The target is an HTH marR-type domain-containing protein.

Target sequence: MDFLLFYDSKKKGDTMTYLEKWFDFNRRQKEIESLLEETIAQQSEQSLTLKEFYLLYYLDLAEEKSLRQIDLPDKLHLSPSAVSRMVARLEAKNCGLLSRMCCHQDRRSSFICLTNDGQKTLASLQKTVEESLEAGLDFLI

Starting nanobody, numbered sequentially along its chain: QVQLQESGGGLVQAGGSLRLSCAVSGITVSTAHMYWYRQAPGKQRELVAIIFTVGITFYADSAKGRFTISRDNTKNTVYLQMDNLKPEDTAVYYCNALRDRVHYWGQGTQVTVSS

The two are predicted to dock like this:
């Protein structure tokens, strides 16, 4: 049963209990996440997920566009095995958005870096995501 | 040049229905986030509904369950179906498009709901 479907939208603002405020916040967050998931999937040739978009974003922010794979589970709120599958998918030849062949010389470390194709994909998606957030966040605030 | 033209407003009794239309030229409606706003006299303009480029819709709490936003890509038109209208729904209704970080506004159409 989806608790968000039972929430009575008649209660608003000053008269809501804290539990009702939590359910309302959670519902709005899930609505925005669904919007972003659909936006990213439709606007990428690879049909990326929201978590895959976050990974590209974090790599772009990092020094030399790279991060250790062992640090990704905490950043993404995913298990190590889920991260490993995600990295493998994005690294595969038919996707090519990530690479273990970074500019670093330390091959014993499992560094993941954003490729040129990954940077281009991220730049395009960021524009679209930013516009969807502008449009959608007006309903949260 | 982008133009938005609202129509379908008018006077209606409480409990009645209206369908507003927003005819769009200069852009394809499916490439923009399309909104309905409204503004009652002496009040701030408020958001009523949005249909995103991907087809997902959001509604203000005041509109949920009574209003439906939709679009027809072949006519390049956005609609607001308004059911079970209340005097509090009396306002000028505006169509808006967001594309490439630019907002385009229509001129508005008056909706008056009498008791």
């Amino acid at each position: 049963m989806d608790f968000l479907l039972f929430y009575d939208s008649k209660k608003k603002g000053d008269t809501m209990t804290y539990l009702e405020k939590w359910f309302d916040f959670n519902r709005r967050q899930k609505e925005i996440e669904s919007l972003l998931e659909e936006t990213i999937a439709q606007q990428s040739e690879q049909s990326l997920t929201l978590k895959e978009f976050y990974l590209l974003y974090y790599l772009d922010l990092a020094e030399e566009k790279s991060l250790r794979q062992i640090d990704l589970p905490d950043k993404l709120h995913l298990s190590p095995s889920a991260v490993s599958r995600m990295v493998a998918r994005l690294e595969a030849k038919n996707c090519g958005l990530l690479s273990r062949m970074c500019c670093h010389q330390d091959r014993r470390s499992s560094f993941i870096c954003l490729t040129n194709d990954g940077q281009k994909t991220l730049a395009s998606l960021q524009k679209t995501v930013e516009e969807s957030l502008e449009a959608g966040l007006d309903f949260l605030i | 040049q982008v133009q938005l033209q609202e129509s379908g407003g008018g006077l209606v009794q409480a409990g009645g229905s209206l369908r507003l239309s927003c005819a769009v030229s200069g852009i394809t409606v499916s490439t923009a986030h399309m909104y309905w706003y409204r503004q009652a006299p002496g009040k701030q303009r408020e958001l009523v509904a949005i249909i995103f480029t991907v087809g997902i819709t959001f509604y203000a709490d005041s509109a949920k369950g009574r209003f439906t936003i939709s679009r027809d890509n072949t006519k390049n038109t956005v609609y607001l179906q308004m059911d079970n209208l209340k005097p509090e729904d009396t306002a000028v209704y505006y169509c808006n498009a967001l594309r490439d970080r630019v907002h385009y506004w229509g001129q508005g159409t008056q909706v008056t709901v009498s008791s």

All structures and changes in binding described here come from computation, not from measurement.

The first step is p.Phe52Met + p.Val54Gly + p.Ile56Arg + p.Phe58Leu, all in the binder's CDR2. Phe52 rests against the target's Leu35, Ala135 and Gly136, and Val54 against its Glu38 and Gln42. Ile56 meets the target's Leu35 and Glu38, and Phe58 its Glu31, Ile32 and Phe139. Predicted binding stays about level, so the starting sequence remains the working design.

Met52 now lies against the target's Leu35 and Ser132, Gly54 hardly reaches the target, and Leu58 shifts to its Gly136, Phe139 and Leu140. Arg56 forms a salt bridge with the target's Glu38 and hydrogen bonds to its Ser34, while the binder's His33 loses touch with Ser132. The polar gains may offset lost packing, but the swaps cannot be judged separately.

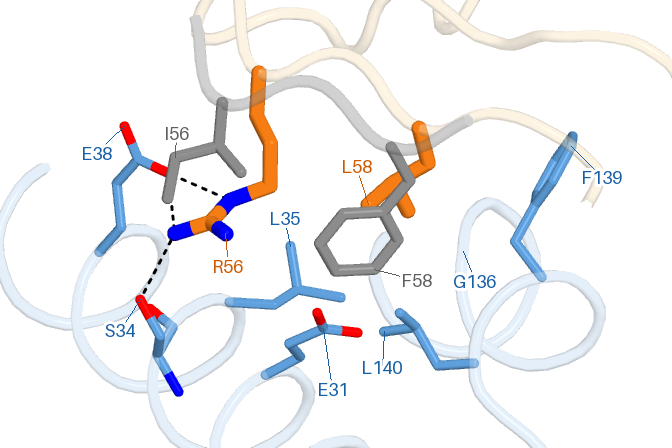
The swaps p.Phe58Leu and p.Ile56Arg near the target's Glu31, Ser34, Leu35, Glu38 and Phe139, with old side chains in gray, new ones in orange and target residues in blue. Only one of the repeated predictions is pictured each time, with dashes for its possible hydrogen bonds; the discussion ignores those that don't recur across predictions.

Next, p.Phe58Met alone replaces the ring that lies against the target's Glu31, Ile32 and Phe139. The modelled interaction is essentially unchanged, and the swap is set aside. Methionine keeps Glu31 and Phe139 as partners and exchanges Ile32 for Leu35, suggesting that a flexible nonpolar chain can stand in for the ring here.

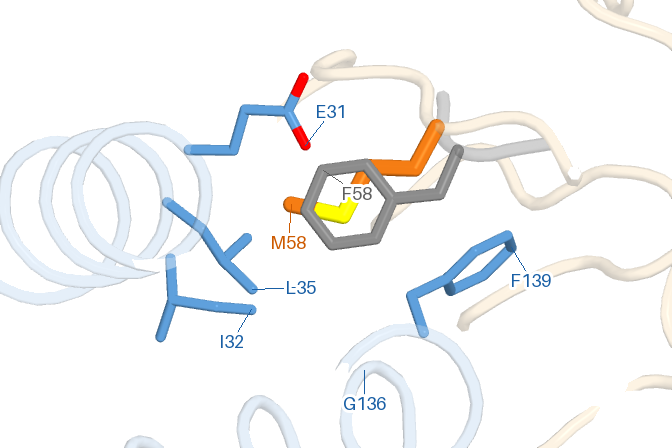
The swap p.Phe58Met among the target's Glu31, Ile32, Leu35 and Phe139.

In CDR3, p.Asp100Asn alters a residue that hydrogen bonds through the backbone to the target's Glu131 while holding a negative charge close to it. Predicted binding hardly moves, and the working design keeps its aspartate. Asparagine preserves the bond and removes the like-charge pairing, and elsewhere the binder's Lys64 gains a salt bridge with the target's Glu31. The repulsion was perhaps mild, as it often is where water screens charges.

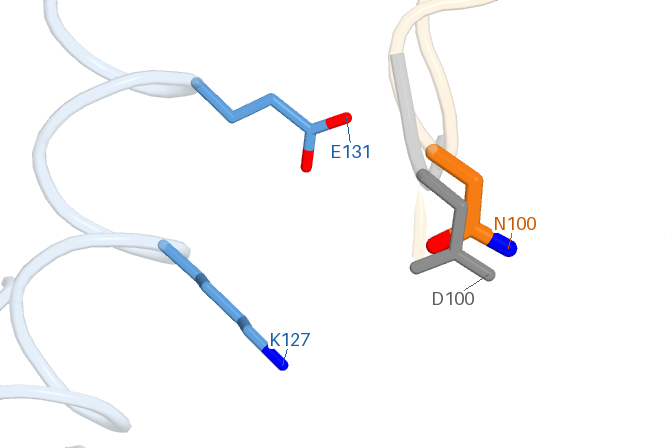
The swap p.Asp100Asn beside the target's Lys127 and Glu131.

The neighbouring swap p.Arg101Gly removes a side chain that forms a salt bridge with the target's Glu134, from a residue that also makes a backbone hydrogen bond to its Glu131. There is no real change in predicted binding, and the swap is not kept. Glycine retains the bond and loses the bridge, which therefore seems to contribute little.

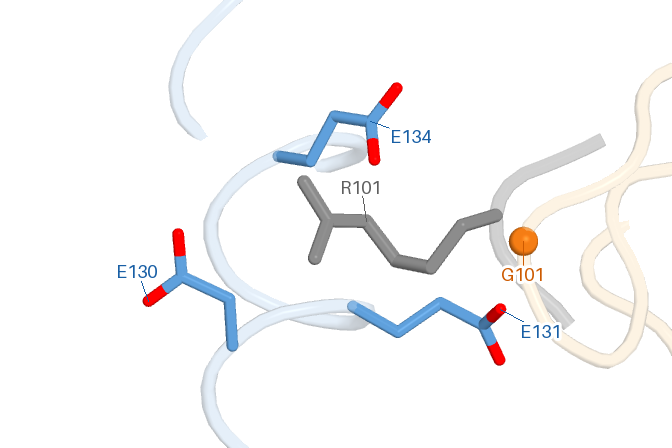
The swap p.Arg101Gly with the target's Glu130, Glu131 and Glu134.

With p.Arg101Ser, the same arginine, linked to the target's Glu131 and Glu134, gives way to a small polar residue. The modelled interaction holds steady, as does the working design. Serine too keeps only the backbone bond to Glu131, so the main chain may matter more here than the side chain.

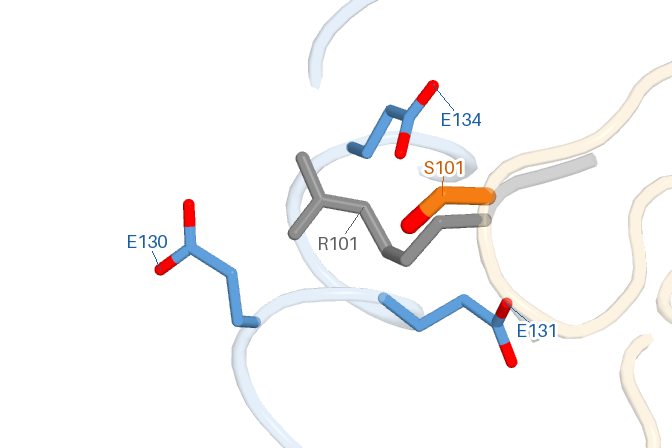
The swap p.Arg101Ser with the target's Glu130, Glu131 and Glu134.

The following step spans the binder's loops: p.Tyr35Pro + p.Phe52Tyr + p.Leu98Phe + p.Asp100Asn. Tyr35 in CDR1 touches the target's Ala135, and Phe52 its Leu35, Ala135 and Gly136. Leu98 in CDR3 lies along the target's Glu131, Glu134 and Ala135, while Asp100 bonds to its Glu131 despite their like charges. The modelled interaction gets stronger, and this variant becomes the working design.

Pro35 has no lasting contact with the target, and Tyr52 retains only the target's Leu35. Phe98 keeps the leucine's partners, and Asn100 keeps the backbone bond. The larger ring at 98 may cover the target's helix more fully, and proline may reshape the binder's surface, but the contacts offer no clear explanation. Asn100 made no difference alone, and none of the other swaps can be singled out for credit.

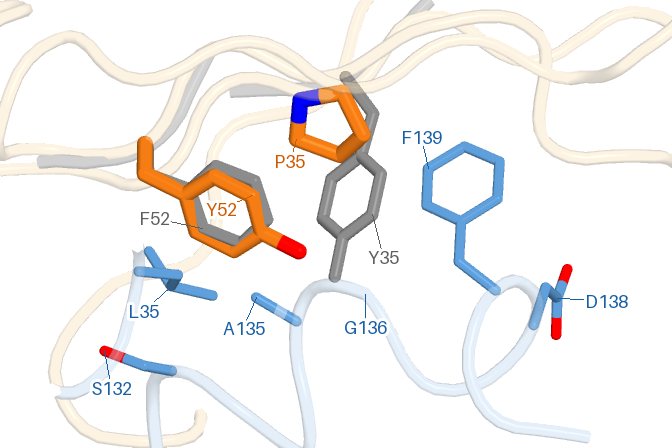
The swaps p.Phe52Tyr and p.Tyr35Pro facing the target's Leu35, Ser132, Ala135, Gly136 and Phe139.

On this new background, p.Tyr59Phe takes the hydroxyl from a CDR2 residue that only grazes the target's Phe139. Predicted binding is much the same, and tyrosine stays. The phenylalanine is just as peripheral, so the hydroxyl probably has little part in recognition.

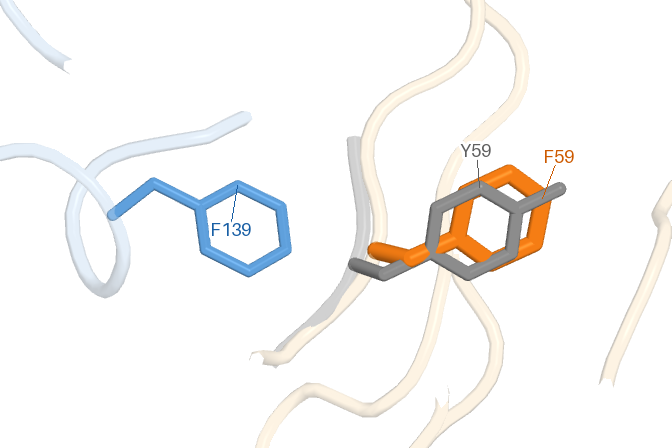
The swap p.Tyr59Phe near the target's Phe139.

The swap p.Phe58Met then returns, at a point where the binder's ring touches the target's Glu31, Ile32, Leu35 and Phe139. This time predicted binding is stronger, and Met58 joins the working design.

Methionine lies against the target's Arg28, Glu31 and Phe139, and further contacts appear around it. The binder's framework residue Leu47 reaches the target's Gly136 and makes a backbone hydrogen bond to its Asp138, while the binder's Tyr59 makes one to the target's Arg28. A slimmer, more pliable side chain plausibly lets these surfaces settle together. Since the same swap was neutral in the starting design, its benefit appears to depend on one or more of the swaps adopted since.

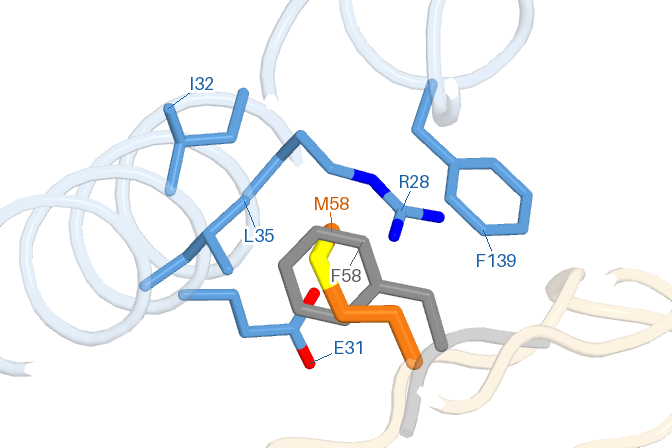
The swap p.Phe58Met among the target's Arg28, Glu31, Ile32, Leu35 and Phe139.

With p.Tyr52Arg, a positive charge replaces the ring that leans on the target's Leu35. Predicted binding is much weaker, and the swap is dropped. The modelled complex is too uncertain to assign new contacts. A likely difficulty is that arginine needs water or polar partners, which a leucine side chain cannot supply.

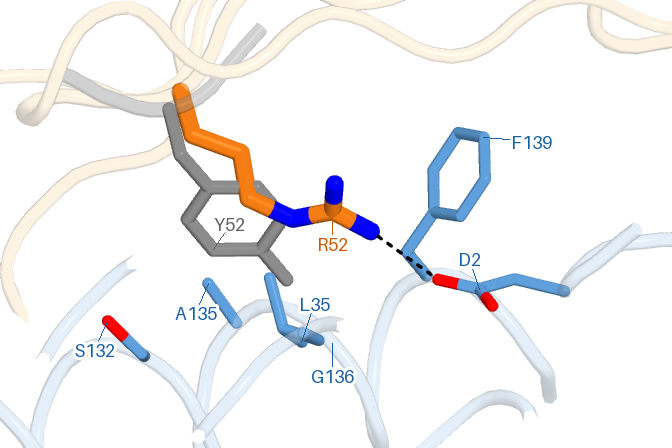
The swap p.Tyr52Arg with the target's Leu35, Ser132, Ala135, Gly136 and Phe139.

Another combination is p.Tyr52Phe + p.Ile56Arg + p.Met58Phe + p.Arg101Ser. Beforehand, Tyr52 touches the target's Leu35, Ile56 its Leu35 and Glu38, and Met58 its Arg28, Glu31 and Phe139. Arg101 engages the target's Glu130, Glu131 and Glu134. The modelled interaction weakens sharply, leaving the working design in place.

Phe52 recovers the target's Ala135 and Gly136, Arg56 forms a salt bridge with its Glu38, and Phe58 meets its Glu31, Leu35 and Phe139. Ser101 keeps only the backbone bond. Meanwhile the binder's Leu47 loses the target's Gly136 and Asp138, hydrogen bond included. Undoing the fit that came with Met58 probably accounts for part of the loss, though the other swaps may share in it.

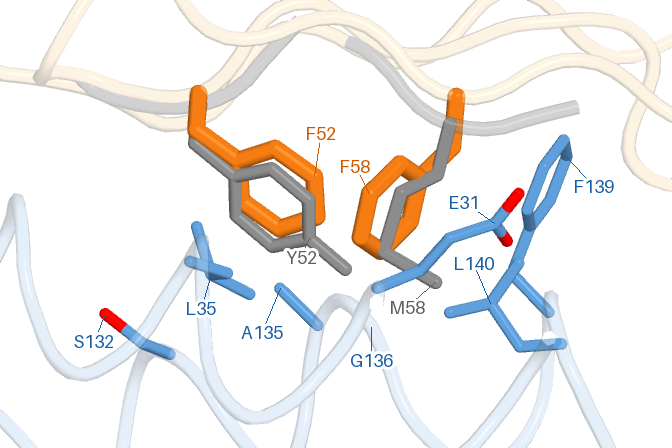
The swaps p.Met58Phe and p.Tyr52Phe near the target's Glu31, Leu35, Ala135, Gly136 and Phe139.

The swap p.Tyr52Leu offers the target's Leu35 a branched aliphatic neighbour in place of the tyrosine ring. Predicted binding falls steeply, and Tyr52 is retained. No reliable arrangement of the partners emerges, so any reason is tentative. Being nonpolar seems insufficient on this background, where tyrosine's length or shape may matter, although methionine was tolerated among other swaps in the starting design.

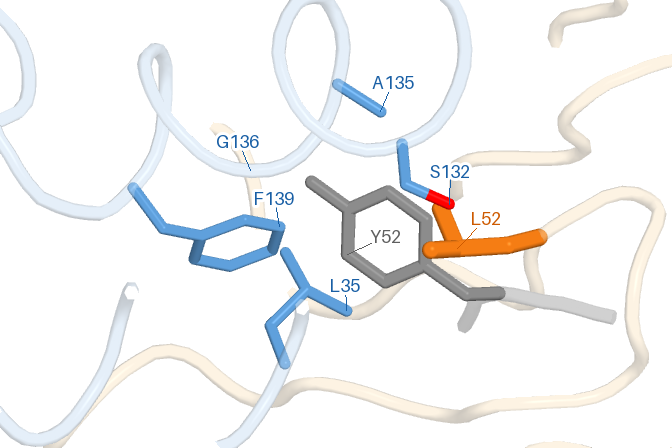
The swap p.Tyr52Leu with the target's Leu35, Ser132, Ala135, Gly136 and Phe139.

The next step is p.His33Lys + p.Tyr52Phe + p.Phe98Tyr + p.Asn100Tyr. His33 in CDR1 sits against the target's Glu131, Ser132 and Ala135, and Tyr52 against its Leu35. Phe98 covers the target's Glu131, Glu134 and Ala135, and Asn100 has its backbone bond to Glu131. The modelled interaction gets far weaker, and none of these swaps is carried forward. The binder cannot be placed with confidence. Longer or bulkier side chains may crowd the helix around the target's Glu131, but the loss cannot be traced to any one swap.

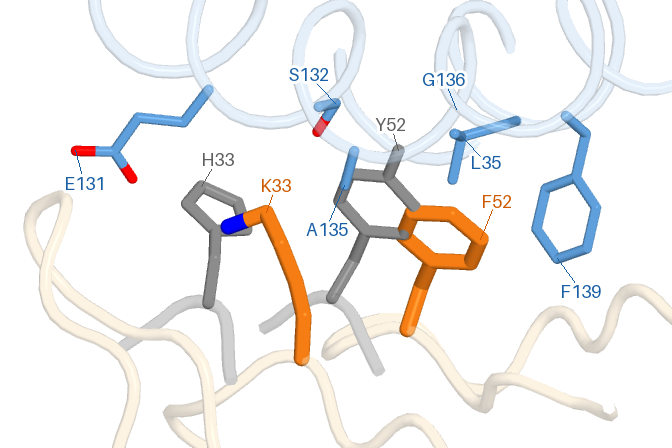
The swaps p.Tyr52Phe and p.His33Lys near the target's Leu35, Glu131, Ser132 and Ala135.

In p.Arg101Lys, the charge is conserved at a residue that touches the target's Glu130, bonds through the backbone to its Glu131 and pairs with its Glu134. Predicted binding is about equal, so arginine remains. Lysine keeps only the backbone bond, and the binder's Tyr52 picks up the target's Ser132. As with glycine and serine, the salt bridge appears dispensable.

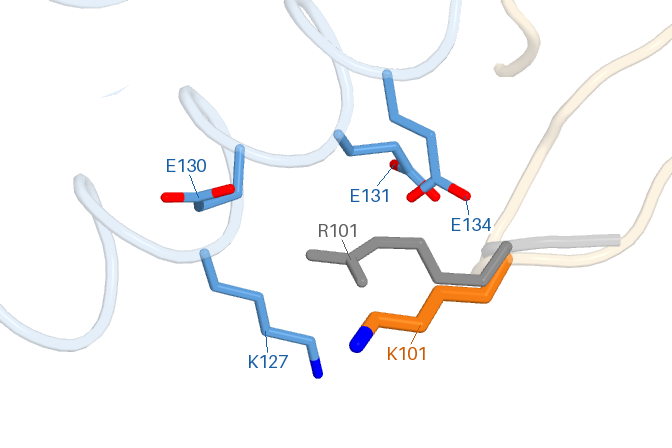
The swap p.Arg101Lys with the target's Lys127, Glu130, Glu131 and Glu134.

The swap p.His33Arg lengthens the side chain that sits against the target's Glu131, Ser132 and Ala135. The result is much weaker predicted binding, and histidine stays. There is no dependable model of the new contacts. Despite the nearby glutamate, the site may lack room for a long, charged chain, which would also fit the result of the combination containing Lys33.

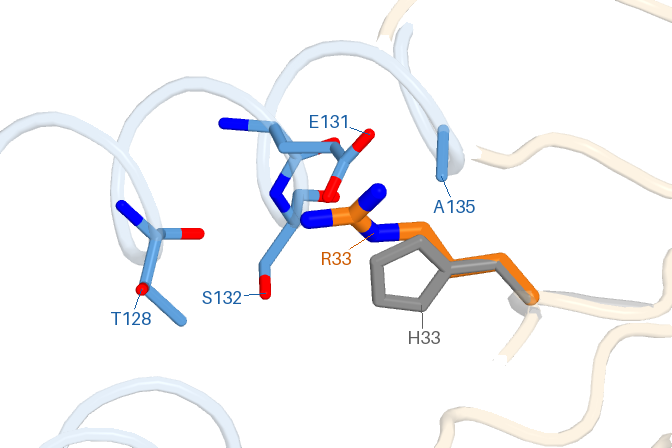
The swap p.His33Arg laid onto the earlier design's pose, with the target's Thr128, Glu131, Ser132 and Ala135.

With p.Met58Tyr, a ring replaces the methionine lying against the target's Arg28, Glu31 and Phe139. The modelled interaction becomes far weaker, and the swap is discarded. The binder's placement is again uncertain. Phenylalanine already did less well than methionine on this background, and tyrosine probably adds further bulk and a hydroxyl that is hard to accommodate.

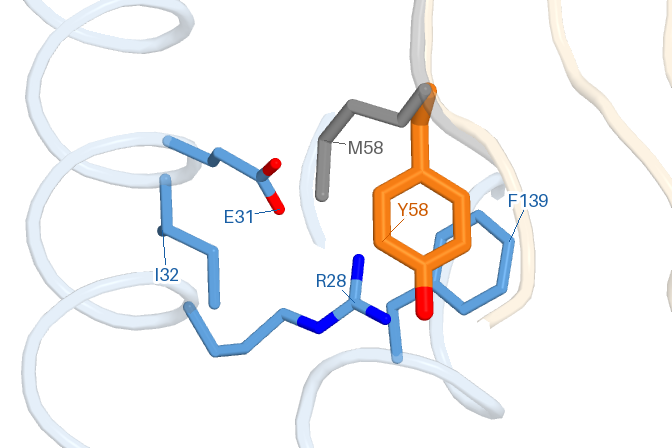
The swap p.Met58Tyr laid onto the earlier design's pose, with the target's Arg28, Glu31, Ile32 and Phe139.

The best design overall carries p.Tyr35Pro + p.Phe52Tyr + p.Phe58Met + p.Leu98Phe + p.Asp100Asn. Its predicted binding is much stronger than that of the starting nanobody, with moderate confidence in the modelled interface.

Final sequence: QVQLQESGGGLVQAGGSLRLSCAVSGITVSTAHMPWYRQAPGKQRELVAIIYTVGITMYADSAKGRFTISRDNTKNTVYLQMDNLKPEDTAVYYCNAFRNRVHYWGQGTQVTVSS

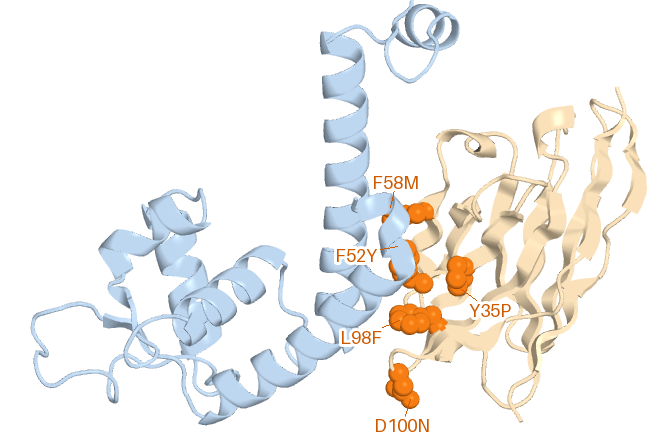
The whole final complex, with the target in pale blue, the binder in pale orange and side chains that differ from the start as orange spheres.

For this target, the predictions favor a binder that fits closely over the helical surface around Leu35, Ala135 and Phe139. On the binder, that means tyrosine at 52 against the target's Leu35, flexible methionine at 58 beside its Phe139, and compact histidine at 33 by its Ser132 and Ala135. The binder's nonpolar Leu47, Ile50 and Ile56 complete the patch, with backbone hydrogen bonds from Leu47 and Tyr59 alongside. Pro35, Phe98 and Asn100 belong to the favored design, but their benefit is seen only as a group with Tyr52.

The binder's positions 100 and 101 keep their backbone bonds to the target's Glu131 through several side-chain changes, and the salt bridge from 101 seems optional. Its Asp61 and Lys64 pair with charges on the target's Arg27, Arg28 and Glu31, though their worth is untested. In the improved binder, the predictions argue against arginine at 33 or 52, leucine at 52 and aromatic rings at 58. Close fit appears to count for more here than added charge.